# Swapping side chains on a nanobody

The target is a pyridoxamine 5'-phosphate oxidase N-terminal domain-containing protein from unclassified Desulfobacterales.

Target sequence: MAKLTQDMKDIMEKTRGYSVATCTKGGIPNVVAMHFVKILSDDEIMMAQIFLKKSFENIQQNPTIAIAVWDYDVKPRKGYQFKGIARIETSGKNYDMAVEMVKAEKPDLTPKSAIVVKITDIFSISPGPNAGKNVEEIE

Starting nanobody, numbered sequentially: QVQLVESGGGLVRTGGSLRLSCAASGSISTLRVMKWYRQAPGLQREWIATILSFGLTSYASSVEGRFTGSRENEETVYLYLNNLEPEDTAVYYCEVIGSEPTGTYWGQGTQVTVSS

The predicted pose of the binder on its target:
């Protein structure tokens, strides 16, 4: 099963933003940058939805999501792609955490939802012999 | 409660083919991702394929080109094992990742034995 390692978590805490890809049911892609992301567990992450019109519409018809994160401050540079299934929460514990996270930095903003991603696969996108491989395939 | 049943394992000669199936039942009513793993004696469990709800499939490099995953419906997936080699001998497991309820579920496994 796919799990976030400490190395992945360190990159996620360090990053200045996440590239988030969604698509329509017919496969028309959309990509946005996101800032407000929180690790919920070894296989779930949460993103606060503040301004995401196309991505939000895509998730409702196709909950498949991909998230890329990079660390350019290390040599060689490291990156991961997280693939998962998104669900939208407009109330409850995860939503309350999204509100708290956003208001701690931007008190005037209230997220419309928490987008919770259940991670299904993780791929290395670091340069080198493991580029593009599922991390569960890498020893 | 969610139940997973793998089937289709057996004894086959080198170069032979098998079709494995994984059927999920119970309360998984939304998007499901189904994954195949295998475990040979004395080795760690190895990821081999991920099958999305649309049927898009990714493969470990060790099986790509020989194994083909497909989705029959939201509850059942297949793994076609072609050009089998003795190194493919393992117990094959299905993992289901669901969004409602959120959770990860495993089957009991099906034995594949490839004889020379």
């Amino acid at each position: 099963m796919a799990k976030l390692t400490q190395d992945m978590k360190d990159i996620m805490e360090k990053t200045r933003g996440y590239s988030v890809a969604t698509c329509t049911k017919g496969g028309i892609p959309n990509v946005v940058a996101m800032h407000f992301v929180k690790i919920l567990s070894d296989d779930e992450i949460m993103m606060a939805q503040i301004f995401l019109k196309k991505s939000f519409e895509n998730i409702q018809q196709n909950p498949t999501i991909a998230i890329a994160v990079w660390d350019y401050d290390v040599k060689p540079r490291k990156g991961y792609q997280f693939k998962g299934i998104a669900r939208i929460e407009t109330s409850g514990k995860n939503y309350d955490m999204a509100v708290e996270m956003v208001k701690a930095e931007k008190p005037d903003l209230t997220p419309k939802s928490a987008i919770v991603v259940k991670i299904t696969d993780i791929f290395s996108i670091s340069p080198g012999p493991n580029a593009g491989k599922n991390v569960e395939e890498i020893e | 409660q969610v139940q997973l049943v793998e089937s289709g394992g057996g004894l086959v000669r080198t170069g032979g083919s098998l079709r494995l199936s994984c059927a999920a039942s119970g309360s998984i009513s939304t998007l499901r991702v189904m994954k195949w793993y295998r475990q040979a004696p004395g080795l760690q469990r190895e990821w081999i394929a991920t099958i999305l709800s649309f049927g898009l499939t990714s493969y470990a490099s060790s099986v790509e080109g020989r194994f083909t995953g497909s989705r029959e419906n939201e509850e059942t997936v297949y793994l076609y094992l072609n050009n089998l080699e003795p190194e493919d001998t393992a117990v094959y497991y299905c993992e289901v990742i669901g969004s409602e309820p959120t959770g990860t579920y495993w089957g009991q496994g099906t034995q594949v034995t490839v004889s020379s």

All structures and binding outcomes here are computed, not measured.

## CDR1 and the end of CDR3

Q: Binder L31 rests against target P63 and I85, while E95 grazes target M1. Can we order L31I+E95K and expect to retain binding?

A: No, predicted binding drops sharply from the start, our running best. No reliable pose emerges, so we cannot separate the altered branching from the charge reversal.

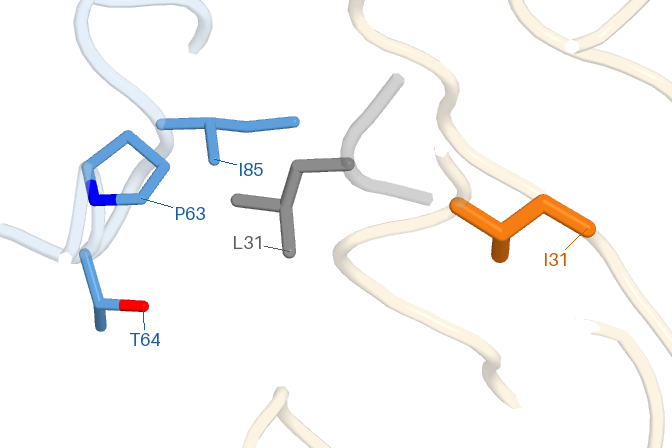
L31I near target P63, T64 and I85, with the old side chain gray, the new one orange and target residues blue. Only one of the repeated predictions is pictured each time, with dashes for its possible hydrogen bonds; a bond that most other predictions lack is treated as absent in the text.

Q: Binder T104 brushes target M1 and K118. Would you keep T104L or drop it?

A: Drop it; modelled binding suffers and the pose becomes uncertain. A purely hydrophobic side chain may suit these charged surroundings poorly.

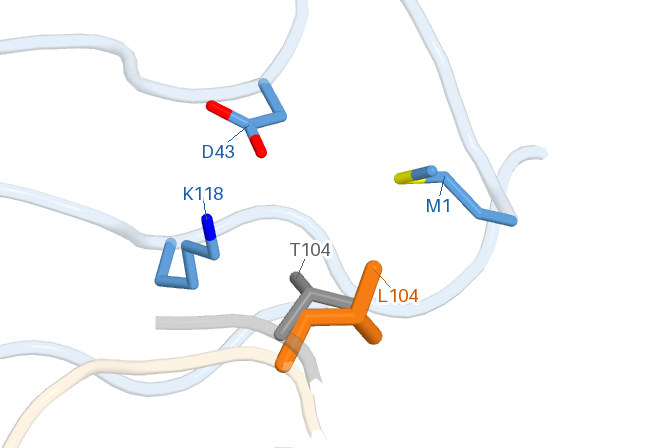
T104L near target M1, D43 and K118.

Q: Binder V33 contacts target I85 and T120. Binder K35 hydrogen-bonds to target T120's backbone and forms salt bridges with D121 and E136. How does V33S+K35Q fare?

A: Far worse in the prediction, with no dependable pose. Serine offers less hydrophobic surface and glutamine lacks a charge, so either could be responsible.

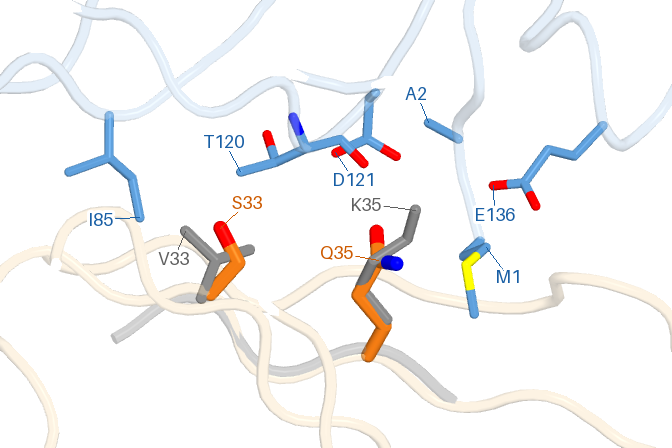
V33S+K35Q laid onto the earlier pose, near target I85, T120, D121 and E136.

## CDR2 and the flanking loops

Q: Binder S53 has no consistent target contact. Which direction does predicted binding move with S53V?

A: Steeply upward, giving a new running best. Valine meets target P63, and binder F54 gains contact with target K25. Nonpolar packing against proline probably helps seat the loop.

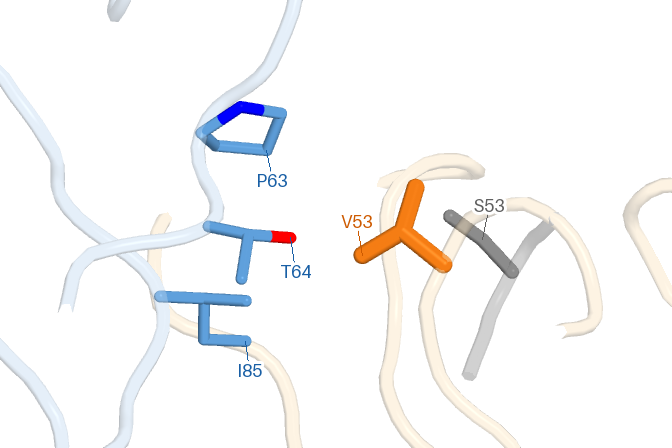
S53V near target P63, T64 and I85.

Q: Binder L31 now touches target P63, and T104 touches target M1. Is L31N+T104R a tighter or looser binder than the running best?

A: Tighter, by prediction, and both swaps carry forward. Those contacts persist, and R104 adds a salt bridge to target D43 and a hydrogen bond to I119's backbone, despite K118's like charge nearby. Binder A60 also meets target E137. Arginine's reach looks useful, but neither swap is tested alone.

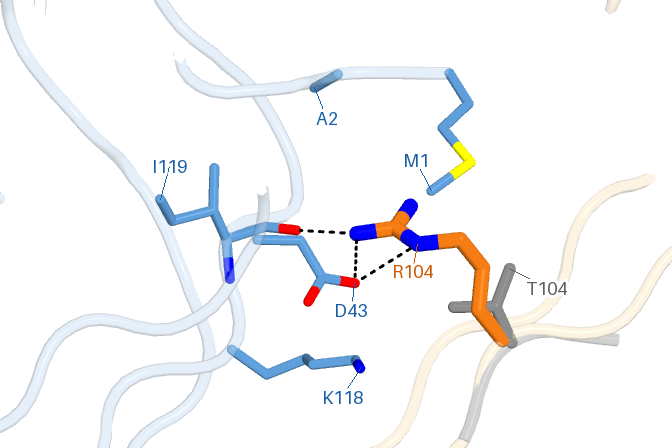
T104R near target M1, D43, K118 and I119.

Q: Binder V53 now only skims target T64, and Y59 has no regular partner. Can we order V53L+Y59I and expect to retain binding?

A: Yes, it should hold steady, leaving the running best unchanged. L53 reaches target P63, I59 stays unengaged, and binder A60 loses target E137. The extra reach apparently brings no net benefit.

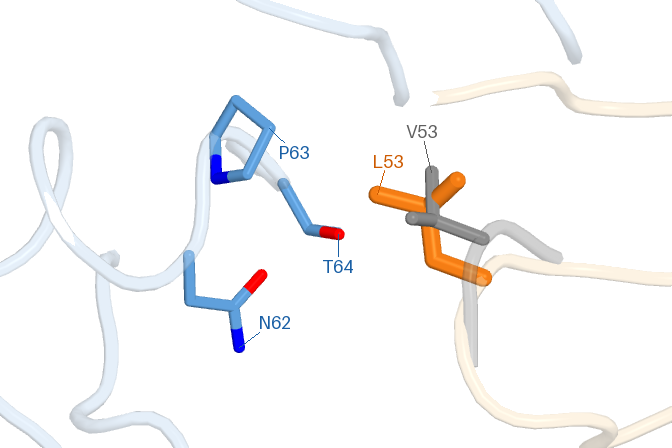
V53L near target N62, P63 and T64.

## CDR3 and the acidic patch

Q: Binder S99 lies against target I85 and hydrogen-bonds with A86 and R87, while Y59 is unengaged. Would you keep Y59N+S99N?

A: Either way; predicted binding hardly shifts, and the running best stays. N99 preserves those bonds and adds packing, while N59 finds no partner. Binder E100 and P101 gain backbone bonds to target K118 as T102 loses its hydrogen bonds, perhaps an even trade.

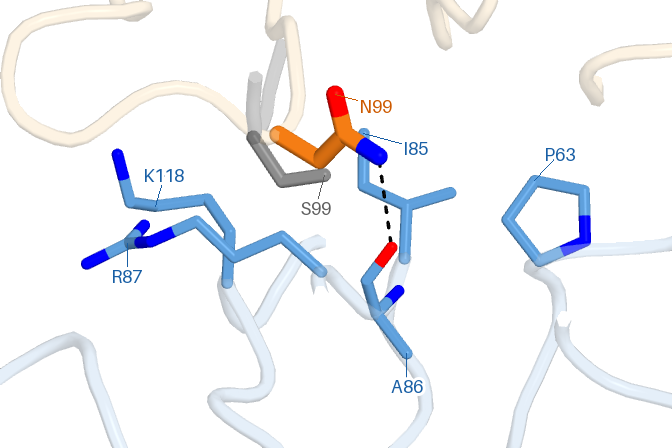
S99N near target I85, A86 and R87.

Q: Binder T102 hydrogen-bonds to target E44 and K118 and leans on R87. How does T102D fare?

A: Far worse in the model. Aspartate forms salt bridges with target R87 and K118 but sits close to negative E44, and binder V33, S99 and E100 each lose a contact. Repulsion and a disturbed loop likely outweigh the new charge pairs.

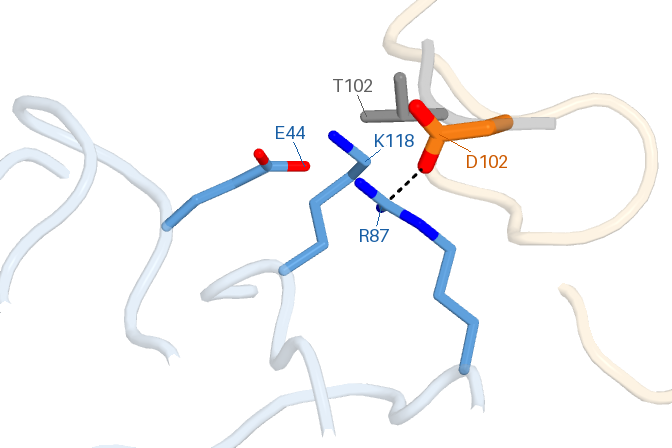
T102D among target E44, R87 and K118.

Q: Binder K35 engages target T120, D121 and E136, while F54 lies against target K25 and N62. Which way does binding move with K35H+F54Q?

A: The prediction falls steeply, and no convincing pose remains. Histidine is shorter and mostly neutral, probably a poor substitute between two acids, though losing the phenyl ring may also matter.

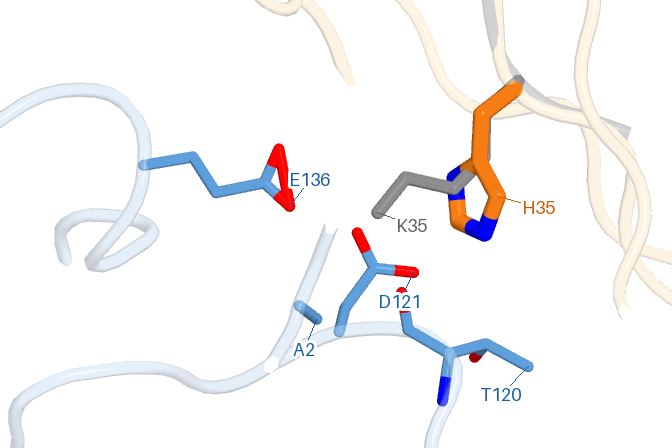
K35H laid onto the earlier pose, near target T120, D121 and E136.

Q: Binder T102 bonds to target E44 and K118, and R104 to target D43 and I119. Is T102S+R104T tighter or looser?

A: Neither; predicted affinity roughly matches the running best, which stays. Serine keeps both hydrogen bonds, suggesting the hydroxyl is what counts. T104 retains only target M1, while binder L52 and E95 gain packing. The arginine thus seems dispensable in this combination.

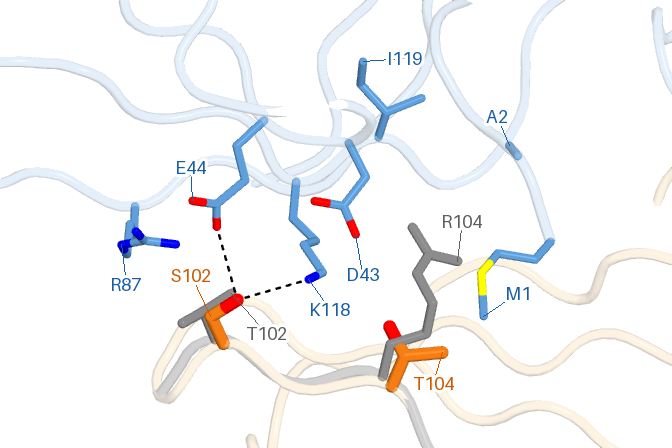
T102S+R104T near target D43, E44, R87, K118 and I119.

Q: Binder R32 grazes target I85, and R104 pairs with target D43. Can we order R32L+R104Y and expect to retain binding?

A: No, a large drop is predicted. Tyrosine contacts target M1, D43 and K118 and keeps the I119 bond, but lacks the salt bridge; L32 has no lasting contact. Since the previous design tolerates losing that bridge, tyrosine's bulk or the removal of R32 may be responsible.

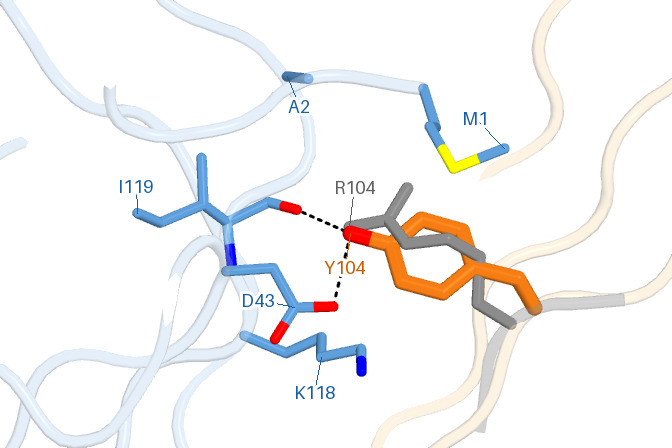
R104Y near target M1, D43, K118 and I119.

## Around target K83 and K118

Q: Binder S58 makes no sustained target contact. Would you keep S58D?

A: Either way; computed binding is about level, and the running best stands. Aspartate forms a salt bridge with target K83, but such a pair may barely repay the cost of shedding water.

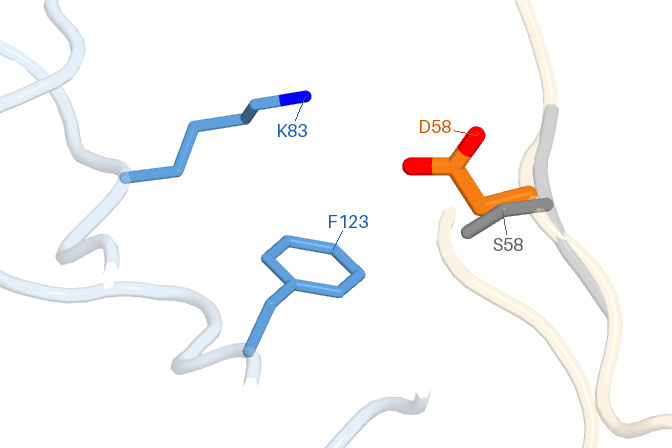
S58D near target K83 and F123.

Q: Binder K35 bridges target D121 and E136, while G98 brushes target I85 and K118. How does K35N+G98W fare?

A: Far worse by prediction, without a trustworthy pose. Asparagine cannot make lysine's salt bridges, and tryptophan may crowd a spot that fits glycine.

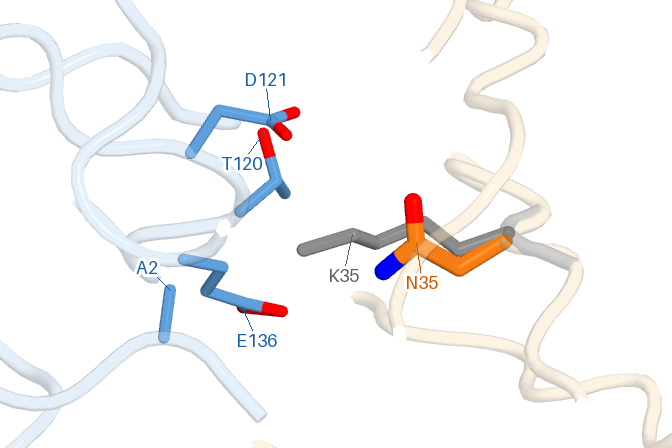
K35N laid onto the earlier pose, near target T120, D121 and E136.

Q: Binder T102 bonds to target E44 and K118, and G103 just reaches K118. Which way does binding move with T102L+G103P?

A: Far downward in the model. Leucine loses both hydrogen bonds, proline has no stable contact, and binder I97 loses target K118. The missing hydroxyl, a stiffened backbone or both could explain it.

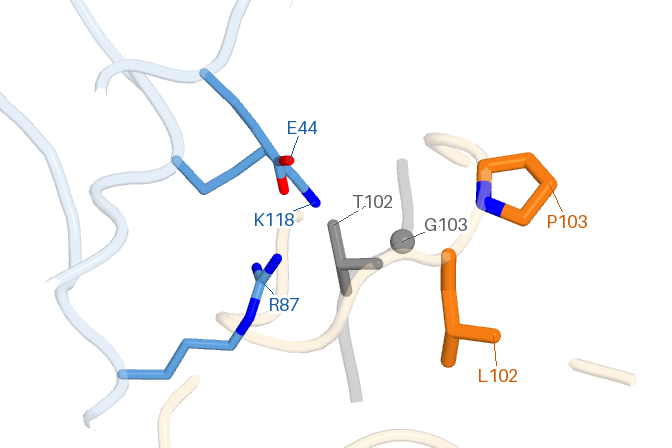
T102L+G103P near target E44, R87 and K118.

Q: Binder L52 lightly touches target K83, and S58 is unengaged. Is L52Y+S58D tighter or looser?

A: Tighter, the model predicts, and it becomes the running best. Tyrosine packs against target K83, while D58 only skims target F123. Because S58D alone changes little, the ring lying against lysine is the likelier contributor, though the swaps may cooperate.

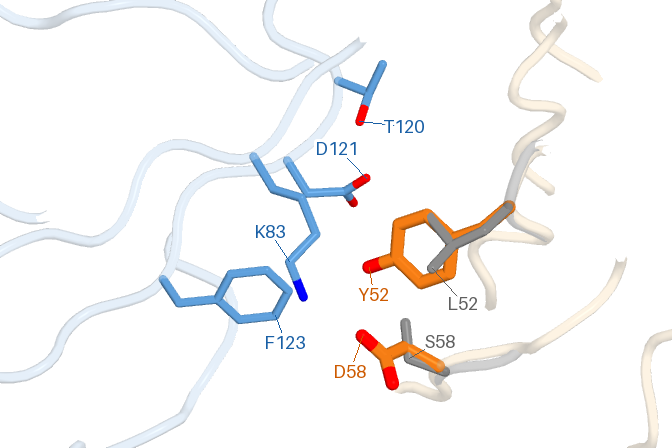
L52Y+S58D near target K83 and F123.

Q: Binder Y52 rests on target K83. Can we order Y52R and expect to retain binding?

A: No, binding likely drops, so tyrosine stays. Arginine bonds to target T120 and forms a salt bridge with D121, but brings positive charge beside K83, and binder S99 loses a hydrogen bond to target I85. Repulsion plausibly outweighs the gains.

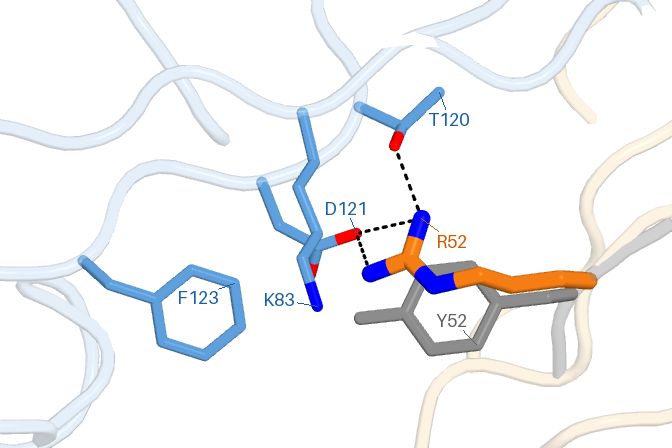
Y52R near target K83, T120 and D121.

## What this target wants

The best design overall carries L31N+L52Y+S53V+S58D+T104R and is predicted to bind far better than the start, with a confident pose.

Final sequence: QVQLVESGGGLVRTGGSLRLSCAASGSISTNRVMKWYRQAPGLQREWIATIYVFGLTDYASSVEGRFTGSRENEETVYLYLNNLEPEDTAVYYCEVIGSEPTGRYWGQGTQVTVSS

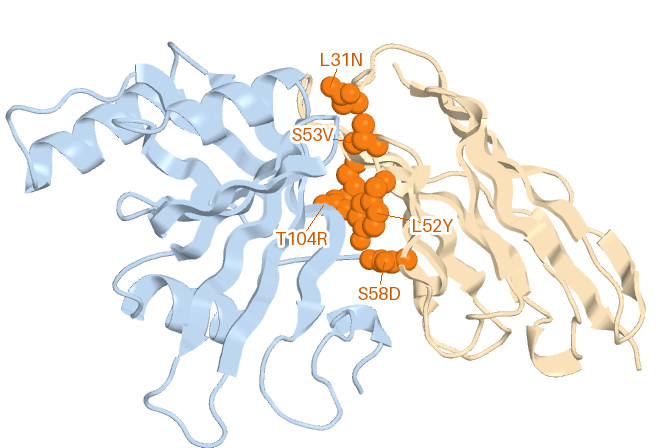
The final complex, with the target pale blue, the binder pale orange and side chains that differ from the start as orange spheres.

The predictions favor keeping binder K35 between target D121 and E136. Every design replacing it loses a reliable pose, although each includes a second swap. Binder Y37, W47, T50 and S61 support this acidic region, while V33 and I97 supply hydrophobic packing around target I85, K118 and T120.

In CDR2, they favor valine or leucine at 53 and tyrosine at 52 against target K83. Valine's contact with target P63 does not persist, so it may also help by shaping the loop. In CDR3, they favor a small hydroxyl side chain at 102, between target E44 and K118, and arginine or threonine at 104. Binder positions 58 and 59 appear tolerant.

They disfavor aspartate at 102, arginine at 52 and, less conclusively, large hydrophobic residues at 98, 102 and 104. Where this target mixes positive and negative charges, a new salt bridge can come with a repulsive neighbor and weaker predicted binding.